Designing a minibinder against a Paenibacillus ATP-binding cassette protein

A surface that mixes leucines, methionines and tyrosines with charged side chains poses an awkward problem: a binder must cover the greasy parts without leaving buried polar groups unpaired. Here that surface belonged to an ATP-binding cassette domain-containing protein from Paenibacillus.

Target sequence: MIRLHRVSRSYEGQIRLQADDLLLSTGLTLLVGRNGSGKSTLLRLLATADFPDAGEISYREGSPREQLPLIRSRIGYVPSDVELHEDMTPLRLLKYMCLLKGADPVQADRLLGEFELLDVNRKRIGTLSQGMQQRLAICQALLGSPRYLLLDEPLNYLDSFQRKAVTRILYRHARSCVIVVAAHELSEWNEADQLLWLDEGRPAFYGTPQLWRQTTLRVWQGILPADARTSWKEAYVMVKKPIGNNDLQWRVFGRDCPGPGFEEVGTTIEDAYFIRSRRLE

Starting 92-residue minibinder: MKLKLSKKAKELFKKLDKIAKESDLDDEAVQKEVKELKKKLEKEAEKSGFVLFEGDAVIEGKVLFVGLALFPPKNKDGTYGENAKPVLSSKR

The two are predicted to dock like this:
Amino acid sequence: MIRLHRVSRSYEGQIRLQADDLLLSTGLTLLVGRNGSGKSTLLRLLATADFPDAGEISYREGSPREQLPLIRSRIGYVPSDVELHEDMTPLRLLKYMCLLKGADPVQADRLLGEFELLDVNRKRIGTLSQGMQQRLAICQALLGSPRYLLLDEPLNYLDSFQRKAVTRILYRHARSCVIVVAAHELSEWNEADQLLWLDEGRPAFYGTPQLWRQTTLRVWQGILPADARTSWKEAYVMVKKPIGNNDLQWRVFGRDCPGPGFEEVGTTIEDAYFIRSRRLE
Amino acid sequence: MKLKLSKKAKELFKKLDKIAKESDLDDEAVQKEVKELKKKLEKEAEKSGFVLFEGDAVIEGKVLFVGLALFPPKNKDGTYGENAKPVLSSKR
């Protein structure tokens, strides 16, 4: 677990994070919020890559003031802008990191295989695509079986198949690891154990995805002709997309059914984010 | 006030960097040497007030994934300023 108590952090007089009492437990916590809401600041603080101006962050191993090397040895961290050693190969980088961390070097081959990087494991890292470098950064963070895994937008540059493969791996590790994932595309994270919403540097929600999805507005989906009248009271349009035959698919939030042709569908994490962040209720 | 990294710490860092780039990492003697050099570097860095990072390194607003780096401590005013950047890096 990671515990924050009265933590604050400001840059140039602007508050970037203020968290009074927060407990991050084993499992995957999805960290959501707008750019500039404090997500990266929180991750840097949790990773001990930055330190709070006030308050305390404690780990199972104790306080960073007394146990910094031990705590850091239990952390895997992938920041939003990853710069790897471009002159090394993936295999050489991971083996070297195993030596530094005291981890079994077999982990290097295993992780490269799991992240589908074996066929480039001897190529210069600088020649790899951004998506390959992103996956290699996650491999590096997983070395040594970390207790805490802190990932800032880990699915960037990945295609849909790769995103599903990576999330599956992360969910498996969440059974024994405290994982915090900052993400703006929420549809890949439906199996998260907790959700933390940061709004202007402050926790606005912390709880289960089931509780997060409990909104007063319901979600309605329907297909209407493009020329259909679409003036509905107390309803909010999220999606309107062409689907051929001059028809439009609508996704609408409202207490009641907007009209014929609509059916209620389940509220997703992304639906609830739209409703909550725009103050629709 | 500038923090100066000792000559011994610079030599240890360069040895580790050379091993990372050139040596047979599967050789048990090399592995033992890396562990010993890392311990010596940690002690020398601590004497000079530097912090040794392994692999993951983050400086304010920018993240560096370097194999091994030394970062000066915070300035007295709590900022990282010039000290936020690595003094020695294995990136290259």
């Amino acid at each position: 677990m990671i515990r924050l108590h009265r933590v604050s952090r400001s840059y140039e007089g602007q508050i970037r994070l203020q968290a009074d009492d927060l407990l991050l437990s084993t499992g995957l916590t999805l960290l959501v919020g707008r750019n500039g809401s404090g997500k990266s600041t929180l991750l840097r603080l949790l990773a001990t890559a930055d330190f709070p101006d006030a308050g305390e962050i404690s780990y199972r191993e104790g306080s960073p003031r007394e146990q910094l090397p031990l705590i850091r040895s239990r952390i895997g961290y992938v920041p939003s802008d990853v710069e790897l050693h471009e002159d090394m190969t993936p295999l050489r980088l991971l083996k070297y990191m195993c030596l530094l961390k005291g981890a079994d070097p077999v982990q290097a081959d295993r992780l490269l295989g799991e992240f589908e990087l074996l066929d480039v494991n001897r190529k210069r890292i600088g020649t790899l695509s951004q998506g390959m470098q992103q996956r290699l950064a996650i491999c590096q963070a997983l070395l040594g079986s970390p207790r805490y895994l802190l990932l800032d937008e880990p699915l960037n540059y990945l295609d849909s198949f790769q995103r599903k493969a990576v999330t599956r791996i992360l969910y498996r590790h969440a059974r024994s690891c405290v994982i915090v994932v900052a993400a703006h595309e929420l549809s890949e994270w439906n199996e998260a154990d907790q959700l933390l919403w940061l709004d202007e540097g402050r926790p606005a929600f912390y709880g289960t995805p089931q509780l997060w999805r409990q909104t007063t507005l319901r979600v309605w989906q329907g297909i209407l002709p493009a020329d259909a009248r679409t003036s509905w009271k107390e309803a909010y349009v999220m999606v309107k997309k062409p689907i051929g035959n001059n028809d439009l698919q609508w996704r609408v939030f409202g207490r009641d059914c907007p009209g014929p042709g609509f059916e209620e569908v389940g509220t997703t994490i992304e639906d609830a984010y739209f409703i909550r962040s725009r103050r629709l209720e | 006030m500038k923090l100066k990294l000792s000559k011994k710490a610079k030599e240890l860092f360069k040895k580790l960097d050379k091993i990372a780039k050139e040596s047979d990492l599967d050789d048990e003697a090399v592995q033992k040497e890396v562990k010993e050099l890392k311990k010596k570097l940690e002690k020398e860095a601590e004497k000079s007030g530097f912090v040794l990072f392994e692999g993951d390194a983050v400086i304010e607003g920018k993240v560096l994934f370097v194999g091994l780096a030394l970062f000066p401590p915070k300035n007295k005013d709590g900022t990282y300023g010039e000290n936020a950047k690595p003094v020695l890096s294995s990136k290259r």

All structures and binding effects came from computation, not experiment. Replacements were always in the binder, and the residues they contacted are the target's.

The first candidate changed E to F at position 54 and D to F at position 56, and was expected to be a far stronger binder than the start, which could not be placed reliably. F54 lay against target L100 and K101, and F56 against Y77, P79 and L84. Rings probably suited these largely nonpolar surfaces better than carboxylates, which are costly to bury. Both were kept.

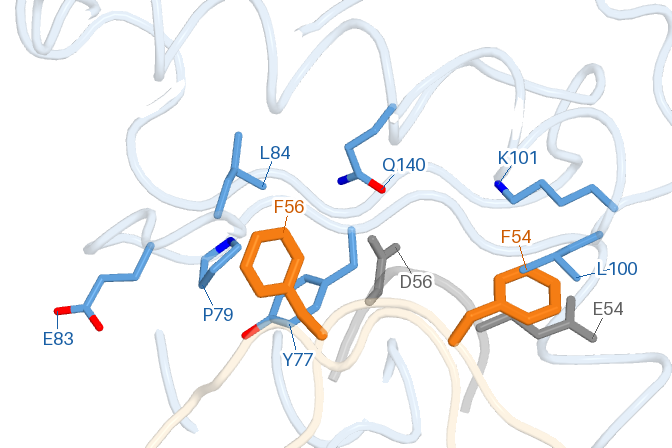
Binder E54 and D56 (gray) replaced by phenylalanines (orange), with target Y77, P79, L84, L100 and K101 (blue). Only one of the repeated predictions is pictured each time, with dashes for its possible hydrogen bonds; some don't hold up in repeat predictions, and the text doesn't count them.

Changing L to I at position 25, A to S at 57 and S to W at 90 was predicted to impair binding. W90, in a loop, hydrogen-bonded to target H85 and reached M88, L93 and Y96. However, binder F56 lost P79 and L84, which may have outweighed those gains.

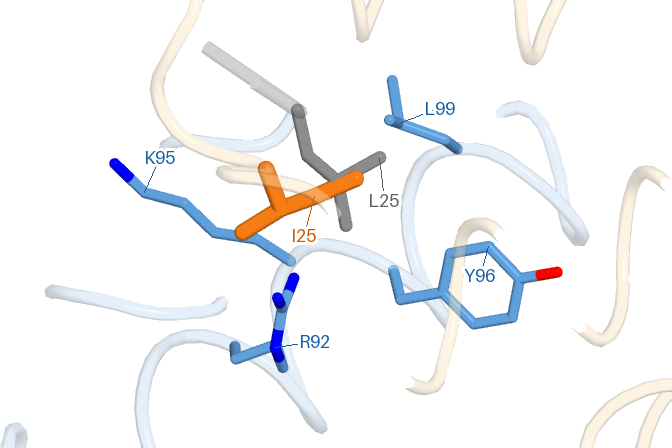
L to I at position 25, with target R92, K95, Y96 and L99.

With K to R at position 74 and G to E at 78, the modelled interface deteriorated sharply. Binder K74 had hydrogen-bonded to the backbone of target R65, whereas the arginine only grazed F51. The binder shifted, and its V58 lost a backbone hydrogen bond with A49.

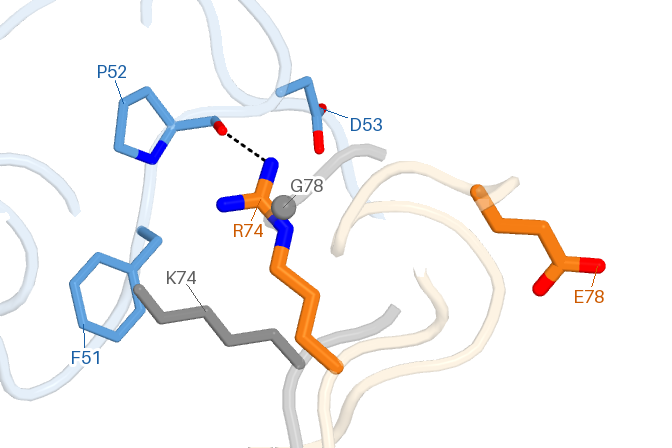
K to R at position 74 and G to E at 78, the old binder overlaid on the new pose, with target F51, P52 and D53.

Together, A to V at position 20, F to L at 65 and Y to I at 80 were expected to hurt. In the third strand, L65 gave up target L84 and L93, while loop residue I80 kept F51 but lost target L68. The smaller side chains apparently could not span what the rings had covered.

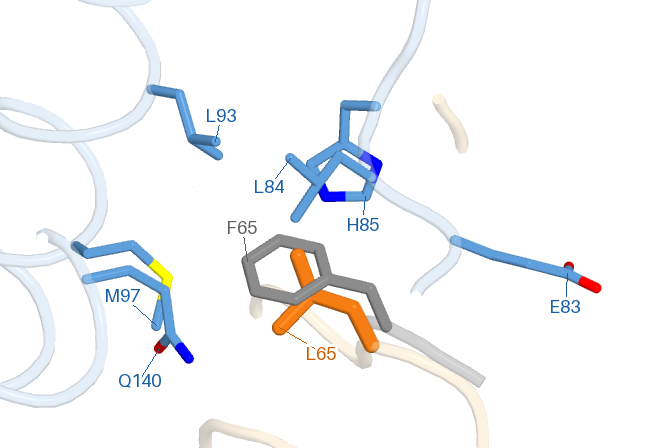
F to L at position 65, with target L84, H85, L93 and M97.

The next candidate, K to S at position 38 with Y to R at 80, was expected to be a far weaker binder. No reliable binding mode emerged. K38 had hydrogen-bonded to the backbone of target L100, and Y80 had rested on target F51 and L68, so either loss could have been responsible.

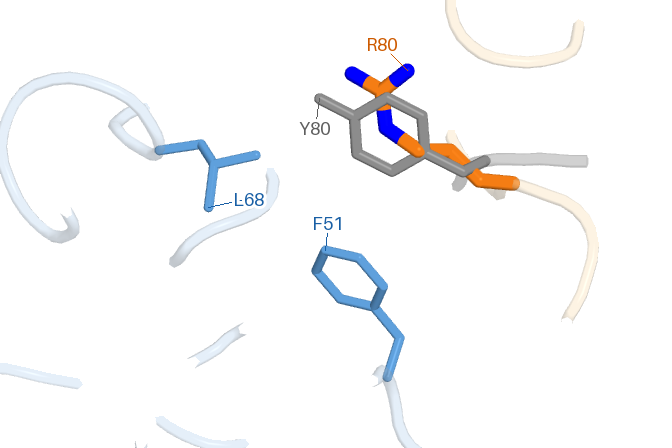
Y to R at position 80, overlaid on the earlier pose, with target F51 and L68.

Combining D to E at position 17, K to A at 21, V to T at 34 and F to L at 53 was predicted to diminish binding greatly. L53 added target L68 and P69, but binder F56 again left P79 and L84. The contacts did not readily explain so large a drop.

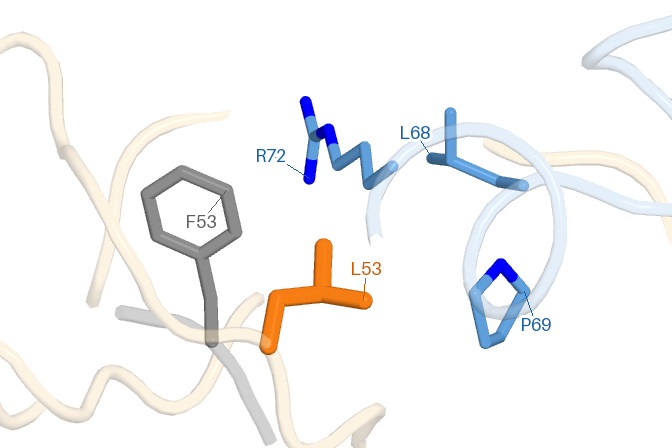
F to L at position 53, with target L68, P69 and R72.

With L to K at position 3, G to L at 67 and E to L at 82, the modelled interface improved. Glycine 67 had offered only a backbone hydrogen bond to target H85, whereas leucine nestled against H85, M88 and Y96. L82 found R9 and Y11, and position 3 made no lasting contact. Added nonpolar burial plausibly helped, and this became the best design so far.

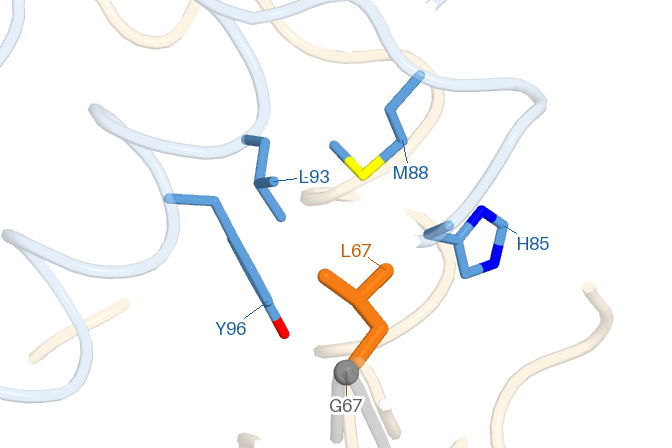
G to L at position 67, with target H85, M88, L93 and Y96.

Changing L to Q at position 16 and F to Y at 56 was predicted to impair binding. Q16 gained a hydrogen bond to target Y96, but the ring at 56 left Y77 and picked up V82 and Q140. The binder moved and its V58 lost A49, perhaps to accommodate the new hydroxyl.

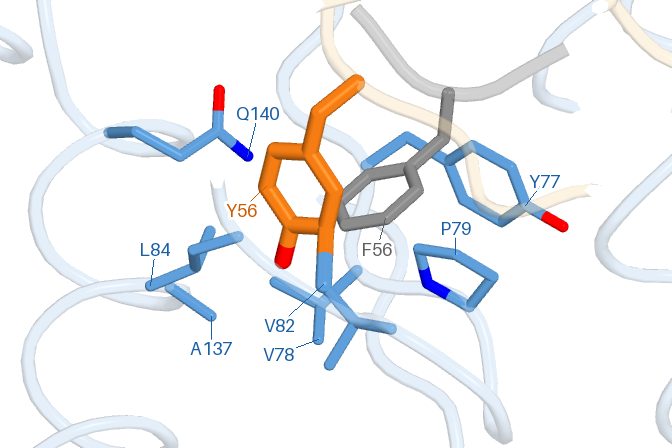
F to Y at position 56, with target Y77, P79, V82, L84 and Q140.

A candidate with F to P at position 54, F to W at 56 and L to P at 67 was expected to be a weaker binder. P54 let go of target L100 and K101, and P67 lost M88. The bulkier W56 kept Y77 but traded P79 and L84 for A47, R72 and I75.

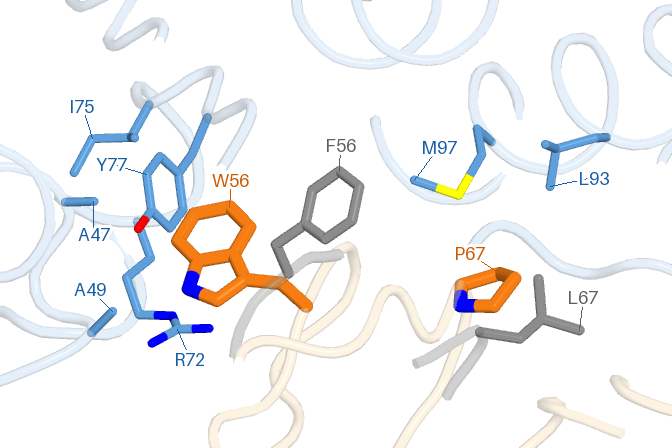
F to W at position 56 and L to P at 67, with target A47, R72, I75, Y77 and L93.

Introducing L to I at position 12, A to L at 20, E to A at 46 and S to E at 48 was predicted to boost binding. Of these, only position 20, in the first helix, touched the target. Leucine extended alanine's contact with Y96 to L99 and L100, making it the likeliest contributor, and nearby binder D17 gained a hydrogen bond to Y96. All four were carried forward.

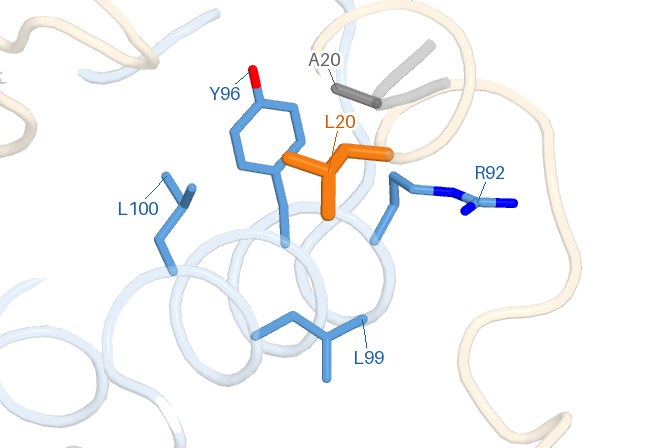
A to L at position 20, with target R92, Y96, L99 and L100.

Next, K to R at position 21, F to L at 53 and K to V at 74 were expected to help. R21 preserved lysine's contacts, V74 made no steady contact, and position 53 moved from target R72 to target L68. Binder F54 and F56 gained backbone hydrogen bonds to R72, possibly because the departing ring made room. The same leucine had appeared in an earlier, much poorer candidate, so its company seemed to matter. This became the best design so far.

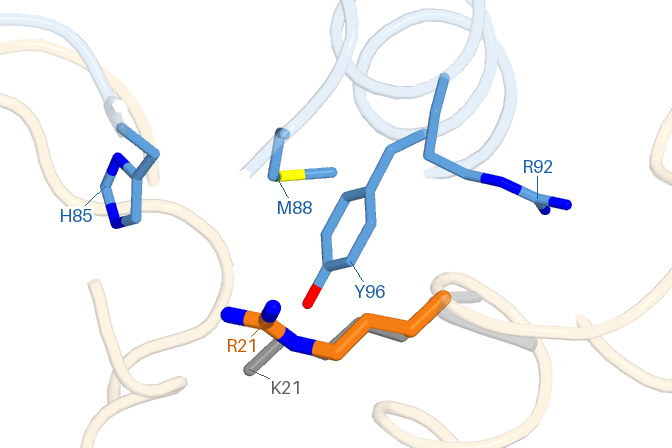
K to R at position 21, with target H85, M88, R92 and Y96.

Changing Q to L at position 31, K to V at 38, F to E at 54 and L to V at 68 was predicted to impair binding severely. The binder could no longer be placed with confidence. All the original residues had touched the target helix region from Y96 to P105, suggesting that this stretch anchored the complex.

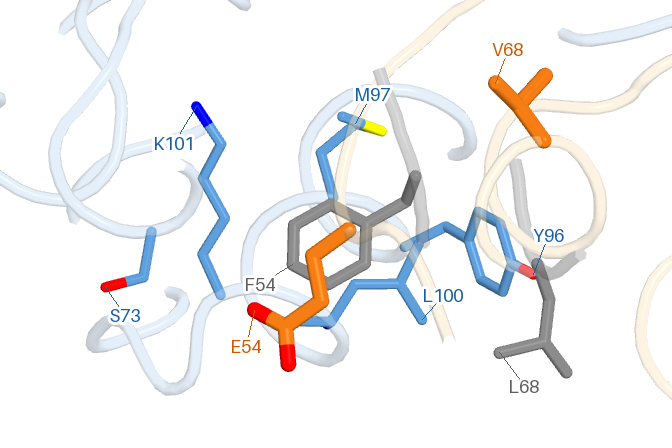
F to E at position 54 and L to V at 68, with target Y96, M97, L100 and K101.

F to Q at position 65 with V to I at 66 left the modelled interface about as good as before. Q65 exchanged nonpolar contact with target L84, L93 and M97 for a hydrogen bond to H85, and binder K62 gained a salt bridge to E83. The polar gains may have balanced the lost burial. Neither replacement was kept.

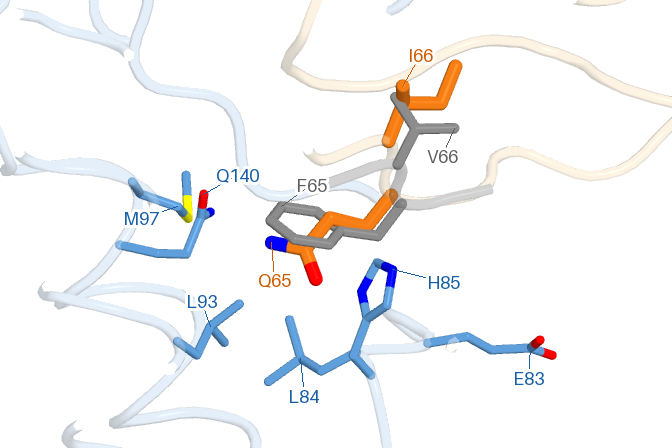
F to Q at position 65 and V to I at 66, with target E83, L84, H85, L93 and M97.

The pair L to A at position 67 and L to I at 68 was expected to hurt. A67 no longer reached target H85 or M88, and I68 lost Y96, probably loosening this loop's hold.

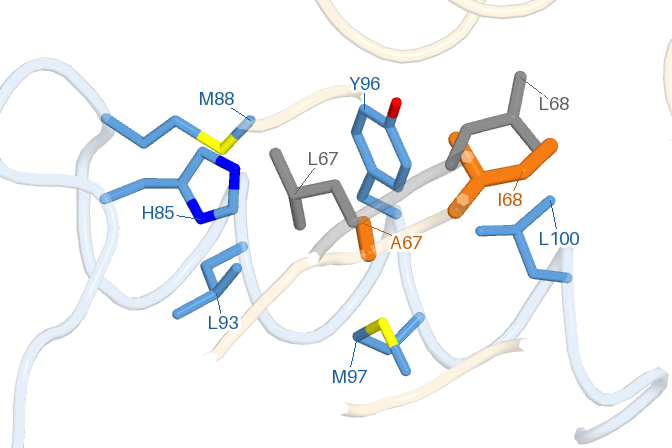
L to A at position 67 and L to I at 68, with target H85, M88, Y96 and L100.

With F to L at position 56 and F to G at 65, the modelled interface deteriorated greatly. L56 retained the ring's partners, but G65 abandoned target L84, L93 and M97. Suspicion therefore fell on glycine, which offers none of glutamine's polar compensation and can destabilize a strand.

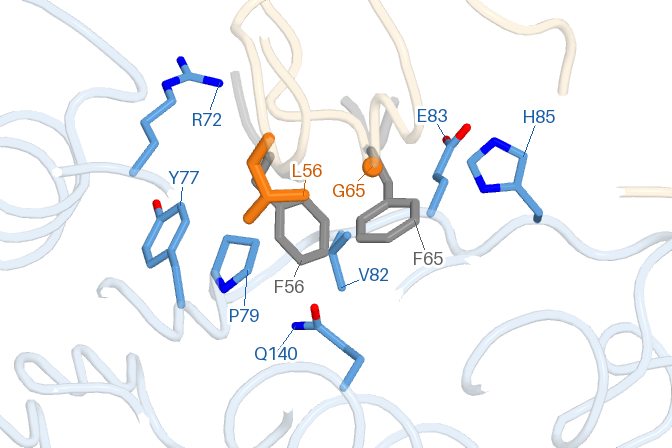
F to L at position 56 and F to G at 65, with target R72, Y77, P79, V82 and H85.

Changing L to I at position 20 and L to F at 53 was predicted to diminish binding. The beta-branched I20 lost target L99 and L100, which valine had also failed to reach. F53 returned to R72, and binder D17 lost its hydrogen bond to Y96.

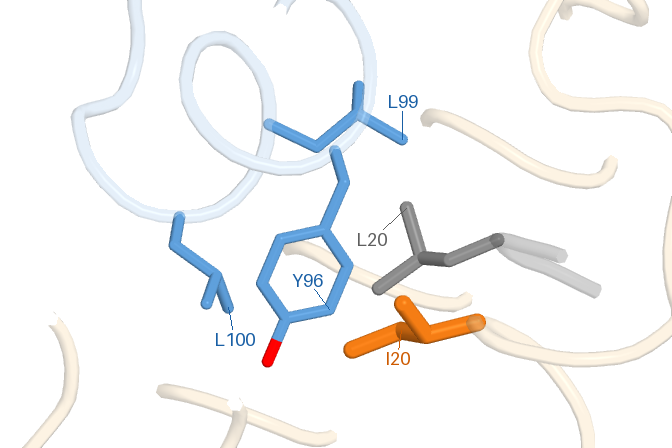
L to I at position 20, with target Y96, L99 and L100.

The best design overall was the candidate that introduced R21, L53 and V74, and it was expected to be a far stronger binder than the start.

Its sequence: MKKKLSKKAKEIFKKLDKILRESDLDDEAVQKEVKELKKKLEKEAAKEGFVLLFGFAVIEGKVLFVLLALFPPVNKDGTYGLNAKPVLSSKR

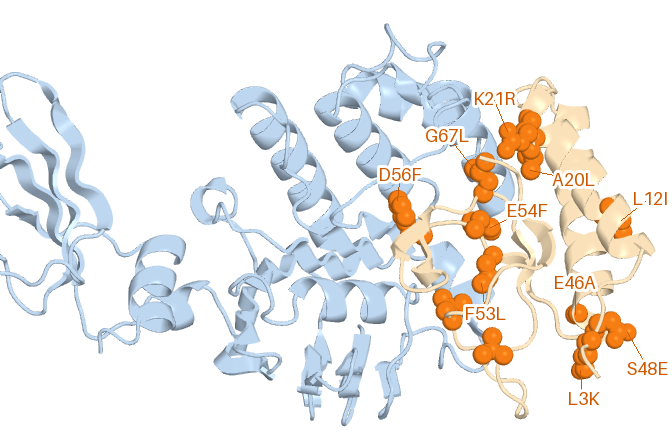
The whole final complex, with the target pale blue, the binder pale orange and side chains that differ from the start as orange spheres.

Because replacements always came in groups, individual preferences remained inferences. The predictions favored broad nonpolar coverage of the target helix carrying Y96, L99 and L100, supplied by leucines at binder positions 20, 67 and 68 and phenylalanine at 54. They also favored phenylalanine at 56 against target Y77 and P79, and tyrosine at 80 against target F51 and L68. Position 65 accepted either a buried ring or a hydrogen-bonding glutamine. Hydrogen bonds completed the interface, from binder K38 to the L100 backbone, and from the binder's backbone to target A49, R72 and R92.

The predictions disfavored designs with an acid or proline at 54, a larger ring at 56, beta-branching at 20, small side chains at 67, glycine at 65, or loss of K38 or Y80. They also argued against gaining new contacts at the cost of displacing established ones.